Notebook on a helical minibinder for the amidohydrolase PncC

The target was nicotinamide-nucleotide amidohydrolase PncC from Alphaproteobacteria, an enzyme that removes the amide group from nicotinamide mononucleotide. The chain modelled here may be one domain of the full protein.

Target sequence: MVETLVTDIPDDLQDRIRKVLNLACDQERTLATAESCTGGLVASLFTDVQGSSHAFERGYVVYTDQAKTDMLGVPSDLLDQEGAVSRPVALAMAEGALAASSAHAVFSVTGFAGPAGDAEEGLVHFACSVRGRGTVHREEHFGPIGRSGVRLACMRVAVEMFEEALK

The site combines helices, strand ends and loops. Its helices offer a greasy strip, Leu78, Pro88, Leu91, Ala92, Leu98 and Ala99, broken by two charged residues, Arg87 and Glu95. To one side lies the loop from Arg131 to Thr135, rich in glycine; to the other lie Gly73 and Pro75.

The binder was a 65-residue minibinder that met this site mainly with its first two helices.

Starting binder: QPSYDASIRRRQSSERLAELIEFFRASKDPEDRRDYLFVLAVLYKNGEVDPDTRRQFLELYRANQ

Backbone model:
């Protein structure tokens, strides 16, 4: 069975995204994403806001290990040793996307949004790399709340990390 | 001629690497220092860096093994 429904985006989340984009726009800065388990949904949400969506520069969707290496420079031996869902891969994804773009801040996400064999469903690693500041990491254990639930939770983390990056 | 994305990545990796060296030197938090050192190694491996930045990274990396 294929999940074809996108969870309704809560009004409060949409308002927070609008505020983040307005703040980036006021600072003359742009944002970018490097997404795996969210499949581009974070970028889609940020590009859907009228007026300030040009503050979102680009999104990278790197669903495979090869794409993480080819597009973002994530070392293939790192992926072999740590797995794609890990702190060091999230950090490498964010820094790779920052180096490959003009964005002020890049949010990265890699995780298990649904069942994944022996892997921990709902384990997600995030990073946010910000020019002029260091890179921060966040690890969440959302549990088996379904692909749409995990992806919505990831969007909330993206907003939180961008809010902090623009302070 | 290198691709546009590849050239931008190399230049921006060198600039970011220099920036992270300064953050590593300024940080006292062991977890942040570990993350900075890791990201520095990744950026160094992936990018062309100026000789001075390369020297600073190698000195710093060797000192923190």
């Amino acid at each position: 069975m294929v999940e074809t429904l996108v969870t309704d985006i809560p009004d409060d989340l949409q308002d927070r995204i609008r505020k983040v984009l307005n703040l980036a726009c006021d600072q003359e800065r742009t944002l970018a994403t490097a997404e795996s388990c969210t499949g581009g949904l974070v970028a889609s949400l940020f590009t859907d806001v009228q007026g300030s969506s040009h503050a979102f520069e680009r999104g990278y969707v790197v669903y495979t290990d090869q794409a993480k290496t080819d597009m973002l420079g994530v070392p293939s031996d790192l992926l072999d040793q740590e797995g794609a869902v890990s702190r060091p891969v999230a950090l490498a994804m964010a820094e790779g996307a920052l180096a490959a773009s003009s964005a002020h801040a890049v949010f990265s996400v890699t995780g298990f949004a649904g069942p994944a064999g022996d892997a921990e469903e709902g384990l997600v690693h995030f990073a946010c790399s910000v020019r002029g500041r260091g890179t921060v990491h966040r690890e969440e254990h959302f549990g088996p709340i379904g692909r749409s639930g995990v992806r919505l939770a990831c969007m909330r983390v993206a907003v939180e990390m961008f809010e902090e990056a623009l302070k | 001629q290198p691709s546009y994305d590849a050239s931008i990545r190399r230049r921006q990796s060198s600039e970011r690497l220099a920036e992270l060296i300064e953050f590593f030197r300024a940080s006292k938090d062991p977890e942040d220092r570990r993350d900075y050192l890791f990201v520095l190694a990744v950026l160094y491996k992936n990018g062309e860096v100026d000789p001075d930045t390369r020297r600073q990274f190698l000195e710093l990396y060797r000192a923190n093994q």

Effects on binding were judged from computed models of the complex and of how well its interface held together; nothing was measured. Each step started from the best design so far, called the parent.

Step 1 combined the swaps I8F/R9M/R16Q/F23I on helix 1, and the modelled interaction got weaker. In the parent, Arg16 formed a salt bridge with target Glu95, lay against Leu98, and hydrogen-bonded to Thr135 and to the backbone of Val130 and Arg133. Phe23 covered Gly132 to Gly134. The variant's placement was too uncertain to read new contacts. Glutamine has no charge to pair with Glu95, which may have contributed, but four swaps came together. The parent stayed.

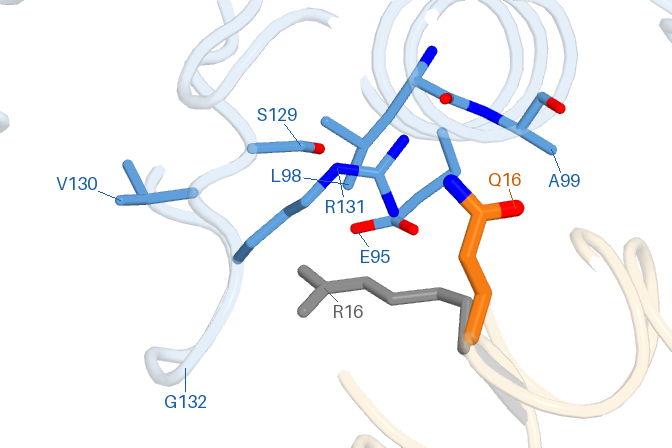
R16Q on binder helix 1, laid onto the earlier design's pose, with the old side chain gray, the new one orange and target residues including Glu95, Leu98 and Val130 blue. Each close-up shows one of several predicted models, with close polar atoms joined by dashes; the description keeps to bonds found in a majority of the models.

Step 2 made Q12H/E19K/Y36K/N46Q, and the variant came out behind the parent in the prediction. Before the change, the side chains of Glu19 and Asn46 hydrogen-bonded to the backbone of Gly132 and Gly73, Tyr36 lay on Gly134, and Gln12 only grazed the target. Afterwards the binder could not be placed reliably. Two new lysines changed the charge facing the glycine loop, a possible cause, though the swaps cannot be separated. The parent was kept.

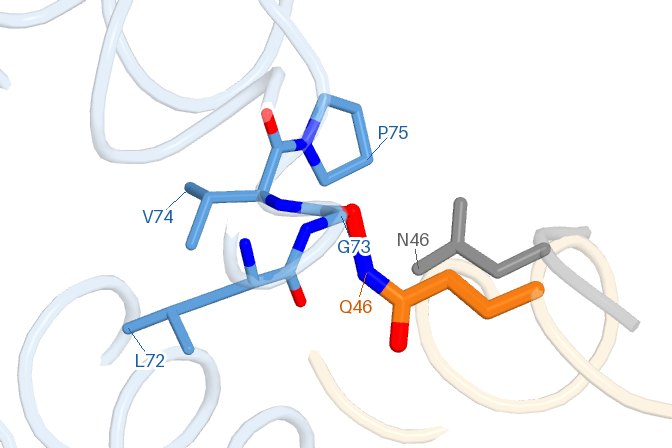
N46Q on binder helix 2, beside target residues Leu72, Gly73, Val74 and Pro75.

Step 3 tested R9K/Q12Y, and the modelled interface held about level. Arg9 had only brushed Ala99 and Ala100, and Lys9 made no lasting contact. Tyr12 did more than the glutamine it replaced, resting on Leu98 and Ala99. That extra aromatic contact brought no clear predicted gain, perhaps because this is the margin of the interface. The parent remained in place.

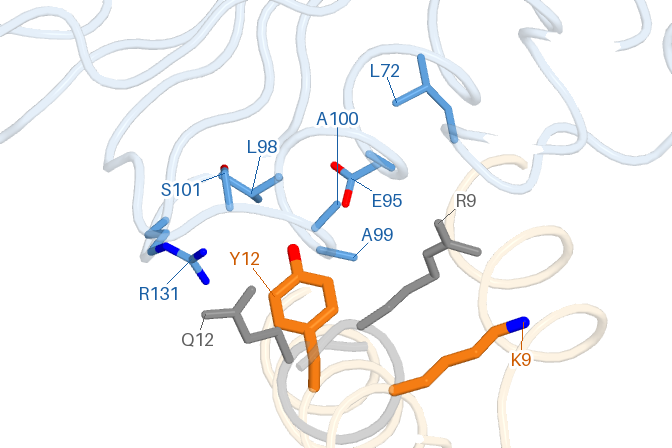
Q12Y and R9K on binder helix 1, near target residues Leu98, Ala99, Ala100 and Ser101.

Step 4 brought in R16Y/E31Q/L43D/K45F, and the modelled interface deteriorated. Two salt bridges of the parent were at stake: Arg16 with target Glu95, and Glu31 with target Arg87. Leu43 and Lys45 had made only light contact, with Glu95 and with Pro75 and Asp77. No trustworthy arrangement emerged for the variant. An aspartate at 43 would put a negative charge near Glu95, which may have hurt alongside the lost pairings. The swaps were dropped.

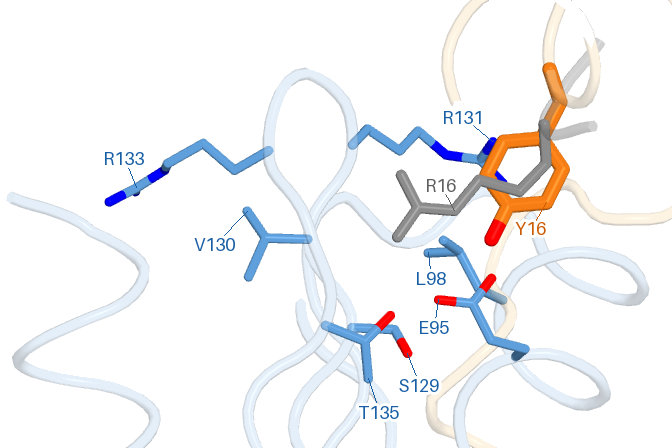
R16Y on binder helix 1, laid onto the earlier design's pose, with target residues including Glu95, Leu98, Arg133 and Thr135.

Step 5 paired R16F with D35V, one on each helix, and the modelled interaction weakened. The parent's Arg16 paired with Glu95, while its Asp35 paired with Arg87 and also lay against Leu91. Both swaps put a nonpolar side chain where a charged one had a partner, a likely reason for the drop, although the new complex was too poorly defined to show it. The parent carried on.

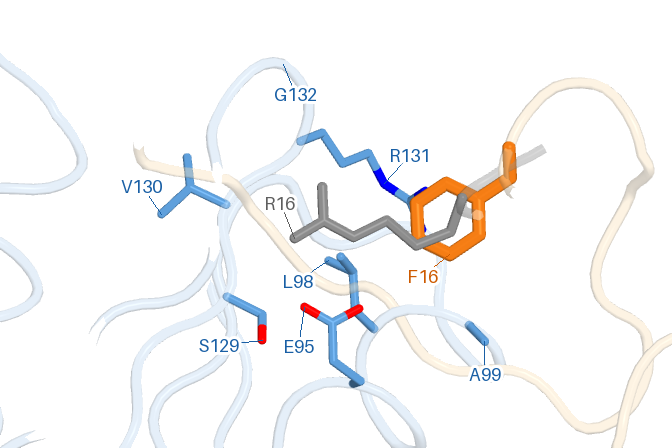
R16F on binder helix 1, laid onto the earlier design's pose, around target residues Glu95, Leu98, Ala99 and Val130.

Step 6 tried Q12E/R16K/E19I, all on helix 1, and again the variant fell behind in the prediction. Lysine at 16 kept the positive charge, but the contacts it might have made could not be read from so unsure a model. Isoleucine at 19 cannot replace the side-chain hydrogen bond that Glu19 made to the backbone of Gly132, which may be part of the loss. None of the three was carried forward.

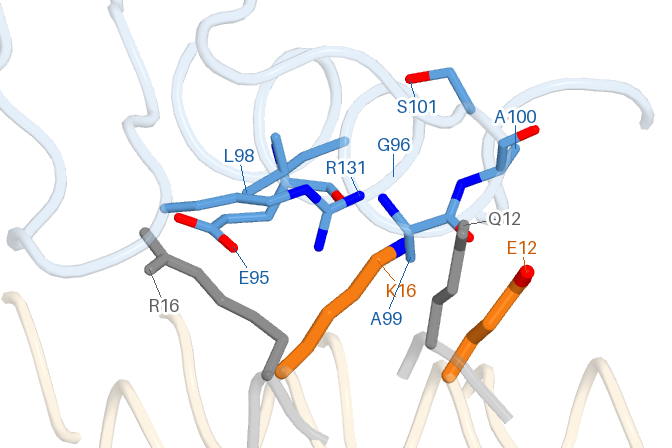
R16K and Q12E on binder helix 1, laid onto the earlier design's pose, near target residues Glu95, Leu98, Ala99 and Arg131.

Step 7 joined I8M/Q12L/K45T, and the prediction barely moved. Met8, like Ile8, found no steady partner. Leu12 settled against Ser102 and Arg131, and Thr45 lost the light touch that Lys45 had on Pro75 and Asp77. Elsewhere Val42 gained Ala92, while Phe23 let go of Gly132, Tyr36 of Gly134, and Asn46 of its bond to the backbone of Gly73. These gains and losses may roughly have cancelled. The parent did not change.

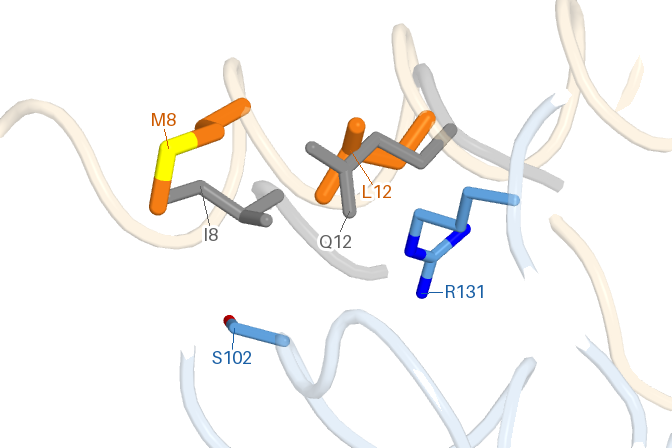
Q12L and I8M on binder helix 1, with the old binder laid onto the new pose, near target residues Ser102 and Arg131.

Step 8 changed helix 2 with F38I/K45R, and the modelled interface improved by a wide margin. Phe38 had covered Leu78, Pro88 and Leu91; the smaller Ile38 kept the last two. Arg45 lay on Pro75 and formed a salt bridge with target Asp77, where Lys45 had made only faint contact. Val42 also reached Ala92. The new charge pairing plausibly helped, but the two swaps were not tested apart. This design became the parent.

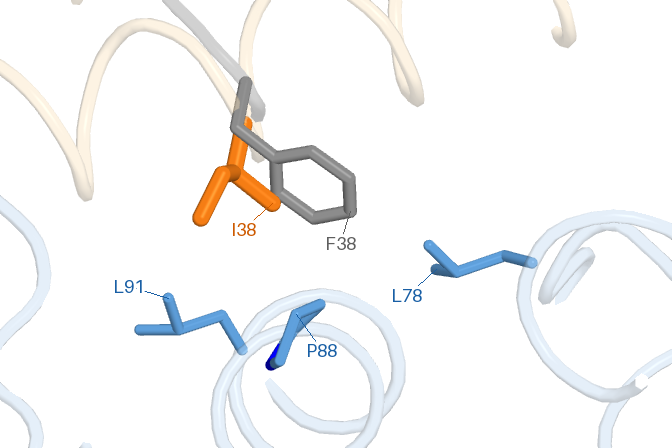
F38I on binder helix 2, facing target residues Leu78, Pro88 and Leu91.

Step 9 made R16K/E19K on the new parent, and the modelled interaction became far weaker. Arg16 still had its full set of partners, from Glu95 to Thr135, and Glu19 both touched Gly132 and hydrogen-bonded to its backbone. With two lysines the binder lost any dependable placement. The reversed charge at 19 may have mattered, but so may the change at 16. Both were set aside.

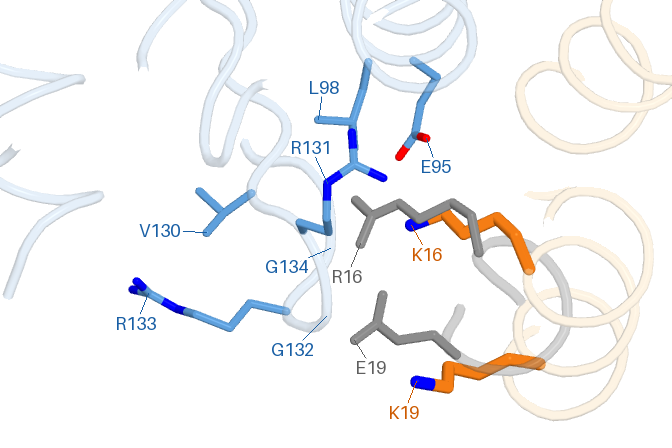
R16K and E19K on binder helix 1, near target residues Glu95, Leu98, Gly132 and Arg133.

Step 10 combined R16Y with D35W, and the variant came out far behind in the prediction. It removed the charged partners of Glu95 and Arg87 together, putting an aromatic side chain in each place. Large rings can cover a greasy surface but cannot form those salt bridges, a reasonable explanation given that no firm new contacts could be seen. The parent from step 8 stood.

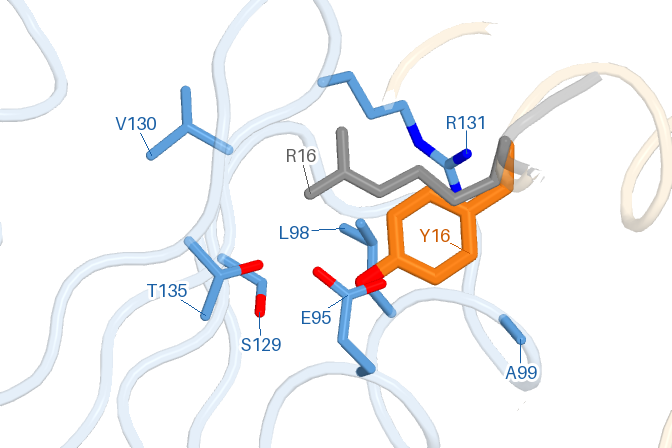
R16Y on binder helix 1, laid onto the earlier design's pose, with target residues including Glu95, Leu98, Val130 and Thr135.

Step 11 introduced Y4M/E31Q/V39L/A41L, and the modelled interface improved plainly. Gln31 gave up the salt bridge with Arg87 but still lay against it. Leu39 kept Leu91 and Glu95 and added Thr135, while Leu41 just reached Pro75. Residue 4 touched nothing before or after. Tyr36 gained Thr135, and Val42 lost Pro75. The larger nonpolar side chain at 39 may have helped, though no swap was isolated. All four entered the parent.

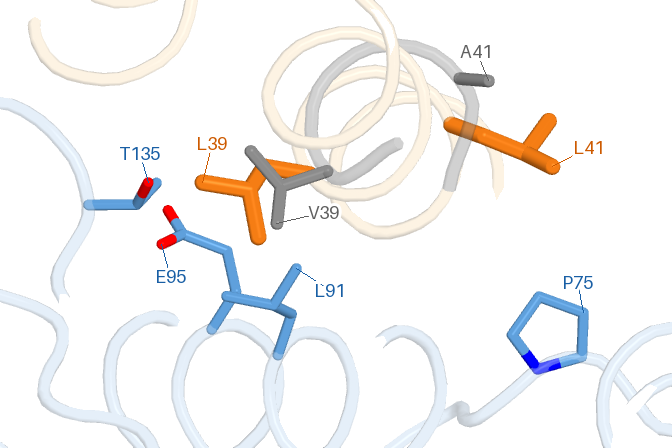
V39L and A41L on binder helix 2, with target residues Pro75, Leu91, Glu95 and Thr135.

Step 12 applied D5S/Q12M/Q31E/I38L, and the modelled interaction weakened greatly. Asp5 had touched nothing and Gln12 very little; Gln31 lay on Arg87, and Ile38 on Leu78 and Pro88. Glu31 restored the acid of the starting design, and Leu38 was still nonpolar, so simple charge or polarity does not explain so large a fall. The contacts of the variant were too uncertain to help. The parent was retained.

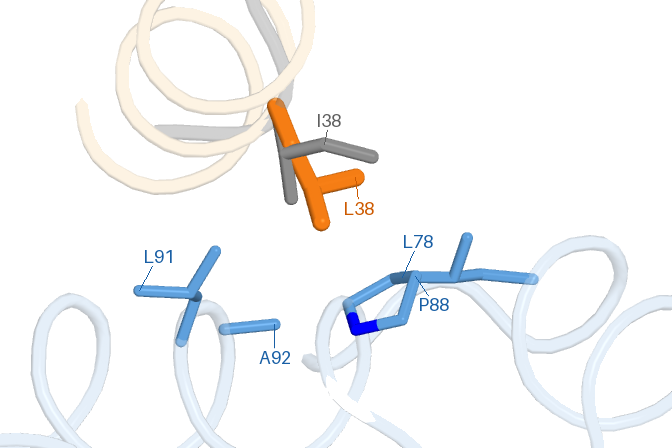
I38L on binder helix 2, laid onto the earlier design's pose, near target residues Leu78, Pro88, Leu91 and Ala92.

Step 13 swapped R25E/K28R, and the result was much the same as the parent's. Neither residue touched the target before or after, which fits the small effect even though R25E reversed a charge. Asn46 did pick up a hydrogen bond to the backbone of Leu72, without a clear predicted benefit. The parent was left as it was.

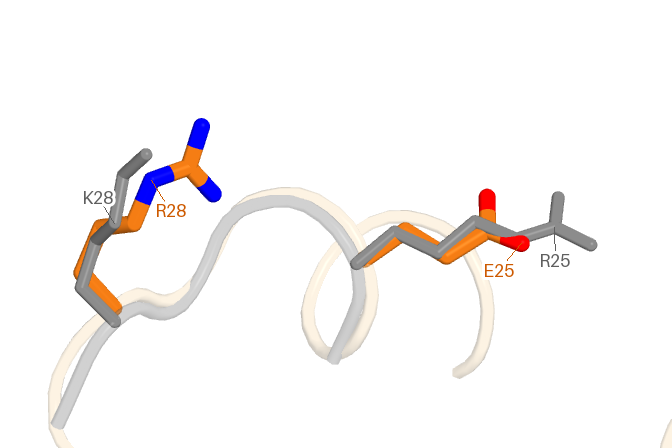
R25E and K28R on the binder, where no target residue is close enough to be drawn.

Step 14 tried V42A/R45L on helix 2, and the modelled interface deteriorated badly. Val42 had filled space against Ala92 and Glu95, and Arg45 lay on Pro75. Alanine is smaller and offers less surface, and leucine lacks arginine's charge; either could have cost something, but the model gave no settled pose to decide between them. Neither swap was taken up.

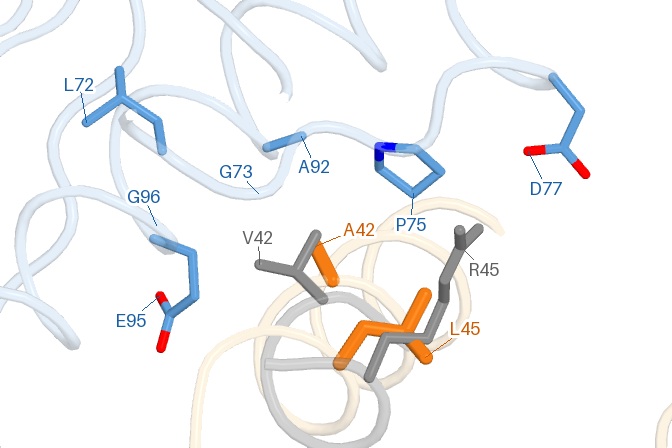
V42A and R45L on binder helix 2, laid onto the earlier design's pose, with target residues including Pro75, Asp77, Ala92 and Glu95.

Step 15 made P2A/A6P/L43A, and the variant came out far ahead in the prediction. Residues 2 and 6 had no target contact in either design. At 43, leucine had lain against Glu95, and alanine only skimmed it. Arg16 regained its hydrogen bond to Thr135 and Asn46 gained one to the backbone of Leu72, while Tyr36 lost Thr135. Less greasy bulk beside the charged Glu95 may have suited the site, but the three swaps cannot be told apart. They formed the new parent.

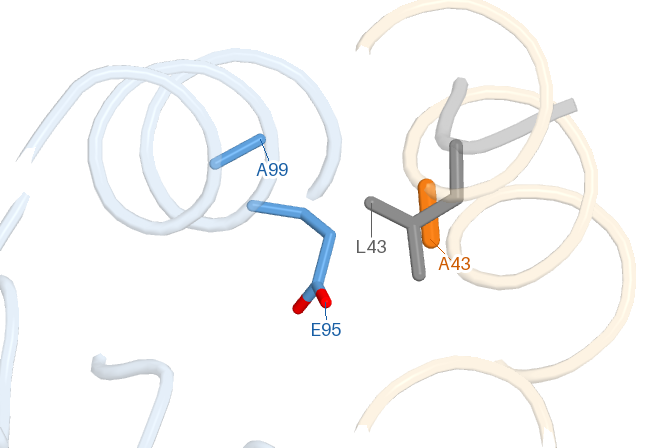
L43A on binder helix 2, near target residues Glu95 and Ala99.

Step 16 put in R16K/Q31S/Y36I/L39M, and the modelled interaction got much weaker. The parent had Arg16 on Glu95 and the neighbouring loop, Gln31 on Arg87, Tyr36 on Gly134, and Leu39 across Leu91, Glu95 and Thr135. No replacement contact could be trusted. Isoleucine lacks the aromatic ring that Tyr36 laid on the glycine, one possible loss among four. The parent was unchanged.

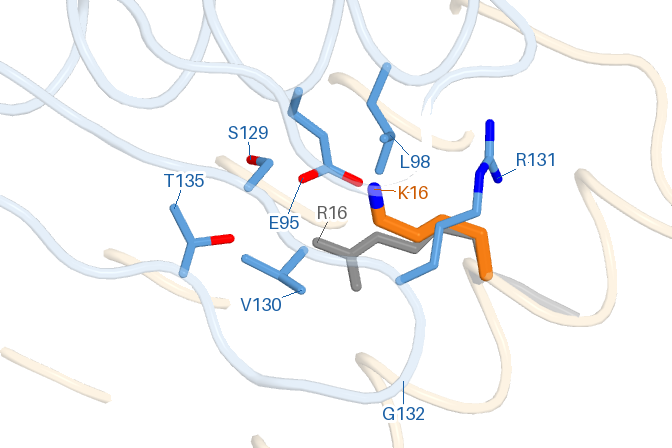
R16K on binder helix 1, laid onto the earlier design's pose, with target residues including Glu95, Leu98, Val130 and Thr135.

Step 17 exchanged V42M/R45D, and the prediction fell far below the parent. Here the binder could be seen to shift. Met42 reached Glu95, Leu98 and Ala99 but left Ala92, and Asp45 touched nothing. Arg16 lost Thr135, Tyr36 lost Gly134, and Asn46 lost the backbone of Leu72. A negative charge at 45, in the neighbourhood of target Asp77, may have been unwelcome. Neither swap was adopted.

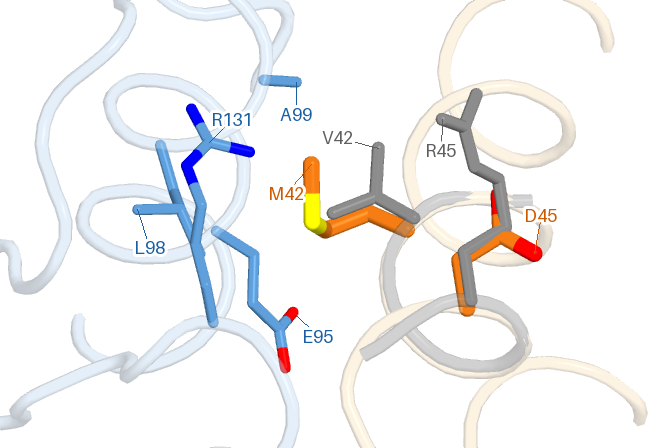
V42M and R45D on binder helix 2, with the old binder laid onto the new pose, near target residues Glu95, Leu98, Ala99 and Arg131.

Step 18 tested Q12M/A18L/Q56R, and the modelled interface was far worse. Gln12 had only grazed Arg131, and Ala18 and Gln56, the latter on helix 3, had not met the target at all. Contacts therefore do not explain the size of the drop. The parent was kept.

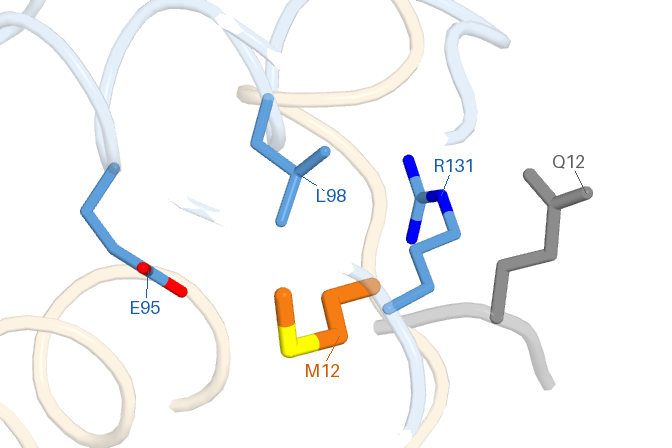
Q12M on binder helix 1, laid onto the earlier design's pose, near target residues Glu95, Leu98 and Arg131.

Step 19 made Y36E/R45K, and the variant landed far behind in the prediction. Glu36 no longer touched Gly134, and Phe23 lost Gly132. Lys45 actually gained contacts, lying on Leu72 and Gly73 and hydrogen-bonding to the backbone of Met71, but left Pro75. Losing the aromatic cover over the glycine loop may have outweighed that gain. Both swaps were rejected.

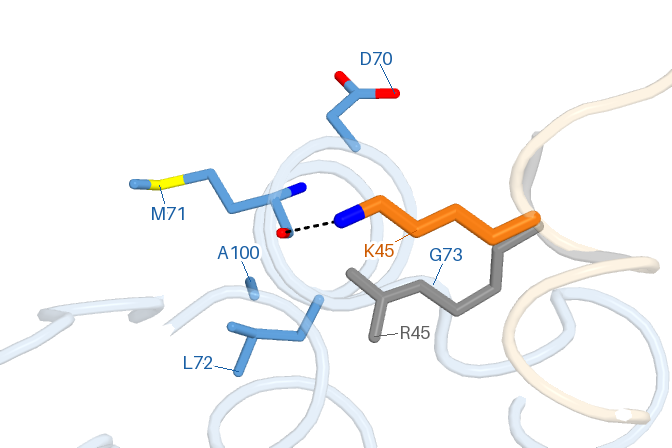
R45K on binder helix 2, with the old binder laid onto the new pose, near target residues Met71, Leu72 and Gly73.

The best design overall was the one from step 15, predicted to be far better than the starting binder. It carried P2A/Y4M/A6P/E31Q/F38I/V39L/A41L/L43A/K45R, and its interface was modelled with confidence.

Final binder: QASMDPSIRRRQSSERLAELIEFFRASKDPQDRRDYLILLLVAYRNGEVDPDTRRQFLELYRANQ

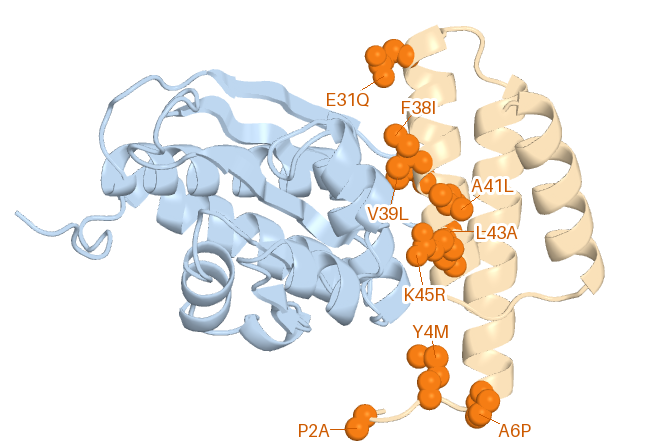
The whole final complex, with the target pale blue, the binder pale orange and the side chains that differ from the start shown as orange spheres.

What the predictions favor is a binder that answers the site's charges and covers its glycine loop. Position 16 wants arginine, which serves Glu95, Leu98 and the loop together; glutamine, lysine, tyrosine and phenylalanine all appeared in losing designs, though always with other swaps. Position 35 favors aspartate facing Arg87, with valine and tryptophan losing in company. Glutamate at 19 and an aromatic at 36 suit the Gly132 to Gly134 stretch; lysine or isoleucine at either, and glutamate at 36, fared badly in combinations. Phe23 covers the same loop and is best kept, on thinner evidence.

On the greasy strip, medium-sized nonpolar side chains look right: isoleucine at 38, leucine at 39 and valine at 42. Alanine and methionine at 42 both lost beside changes at 45. At 45 arginine is the favored choice over Pro75, although its salt bridge with Asp77 did not persist in the final model; leucine, aspartate and lysine there all came with losses. Asn46 is worth keeping for its hydrogen bond to the backbone near Leu72 and Gly73. Small alanine at 43 seems to suit the edge of Glu95, while aspartate there is a risk.

Position 31 is less settled, since glutamine appeared in both better and worse designs. Position 12 tolerated tyrosine and leucine without gain, so added contact there is no promise of a better prediction. The main things to avoid are breaking the charge pairings with Glu95 and Arg87, and stripping the cover from the glycine loop.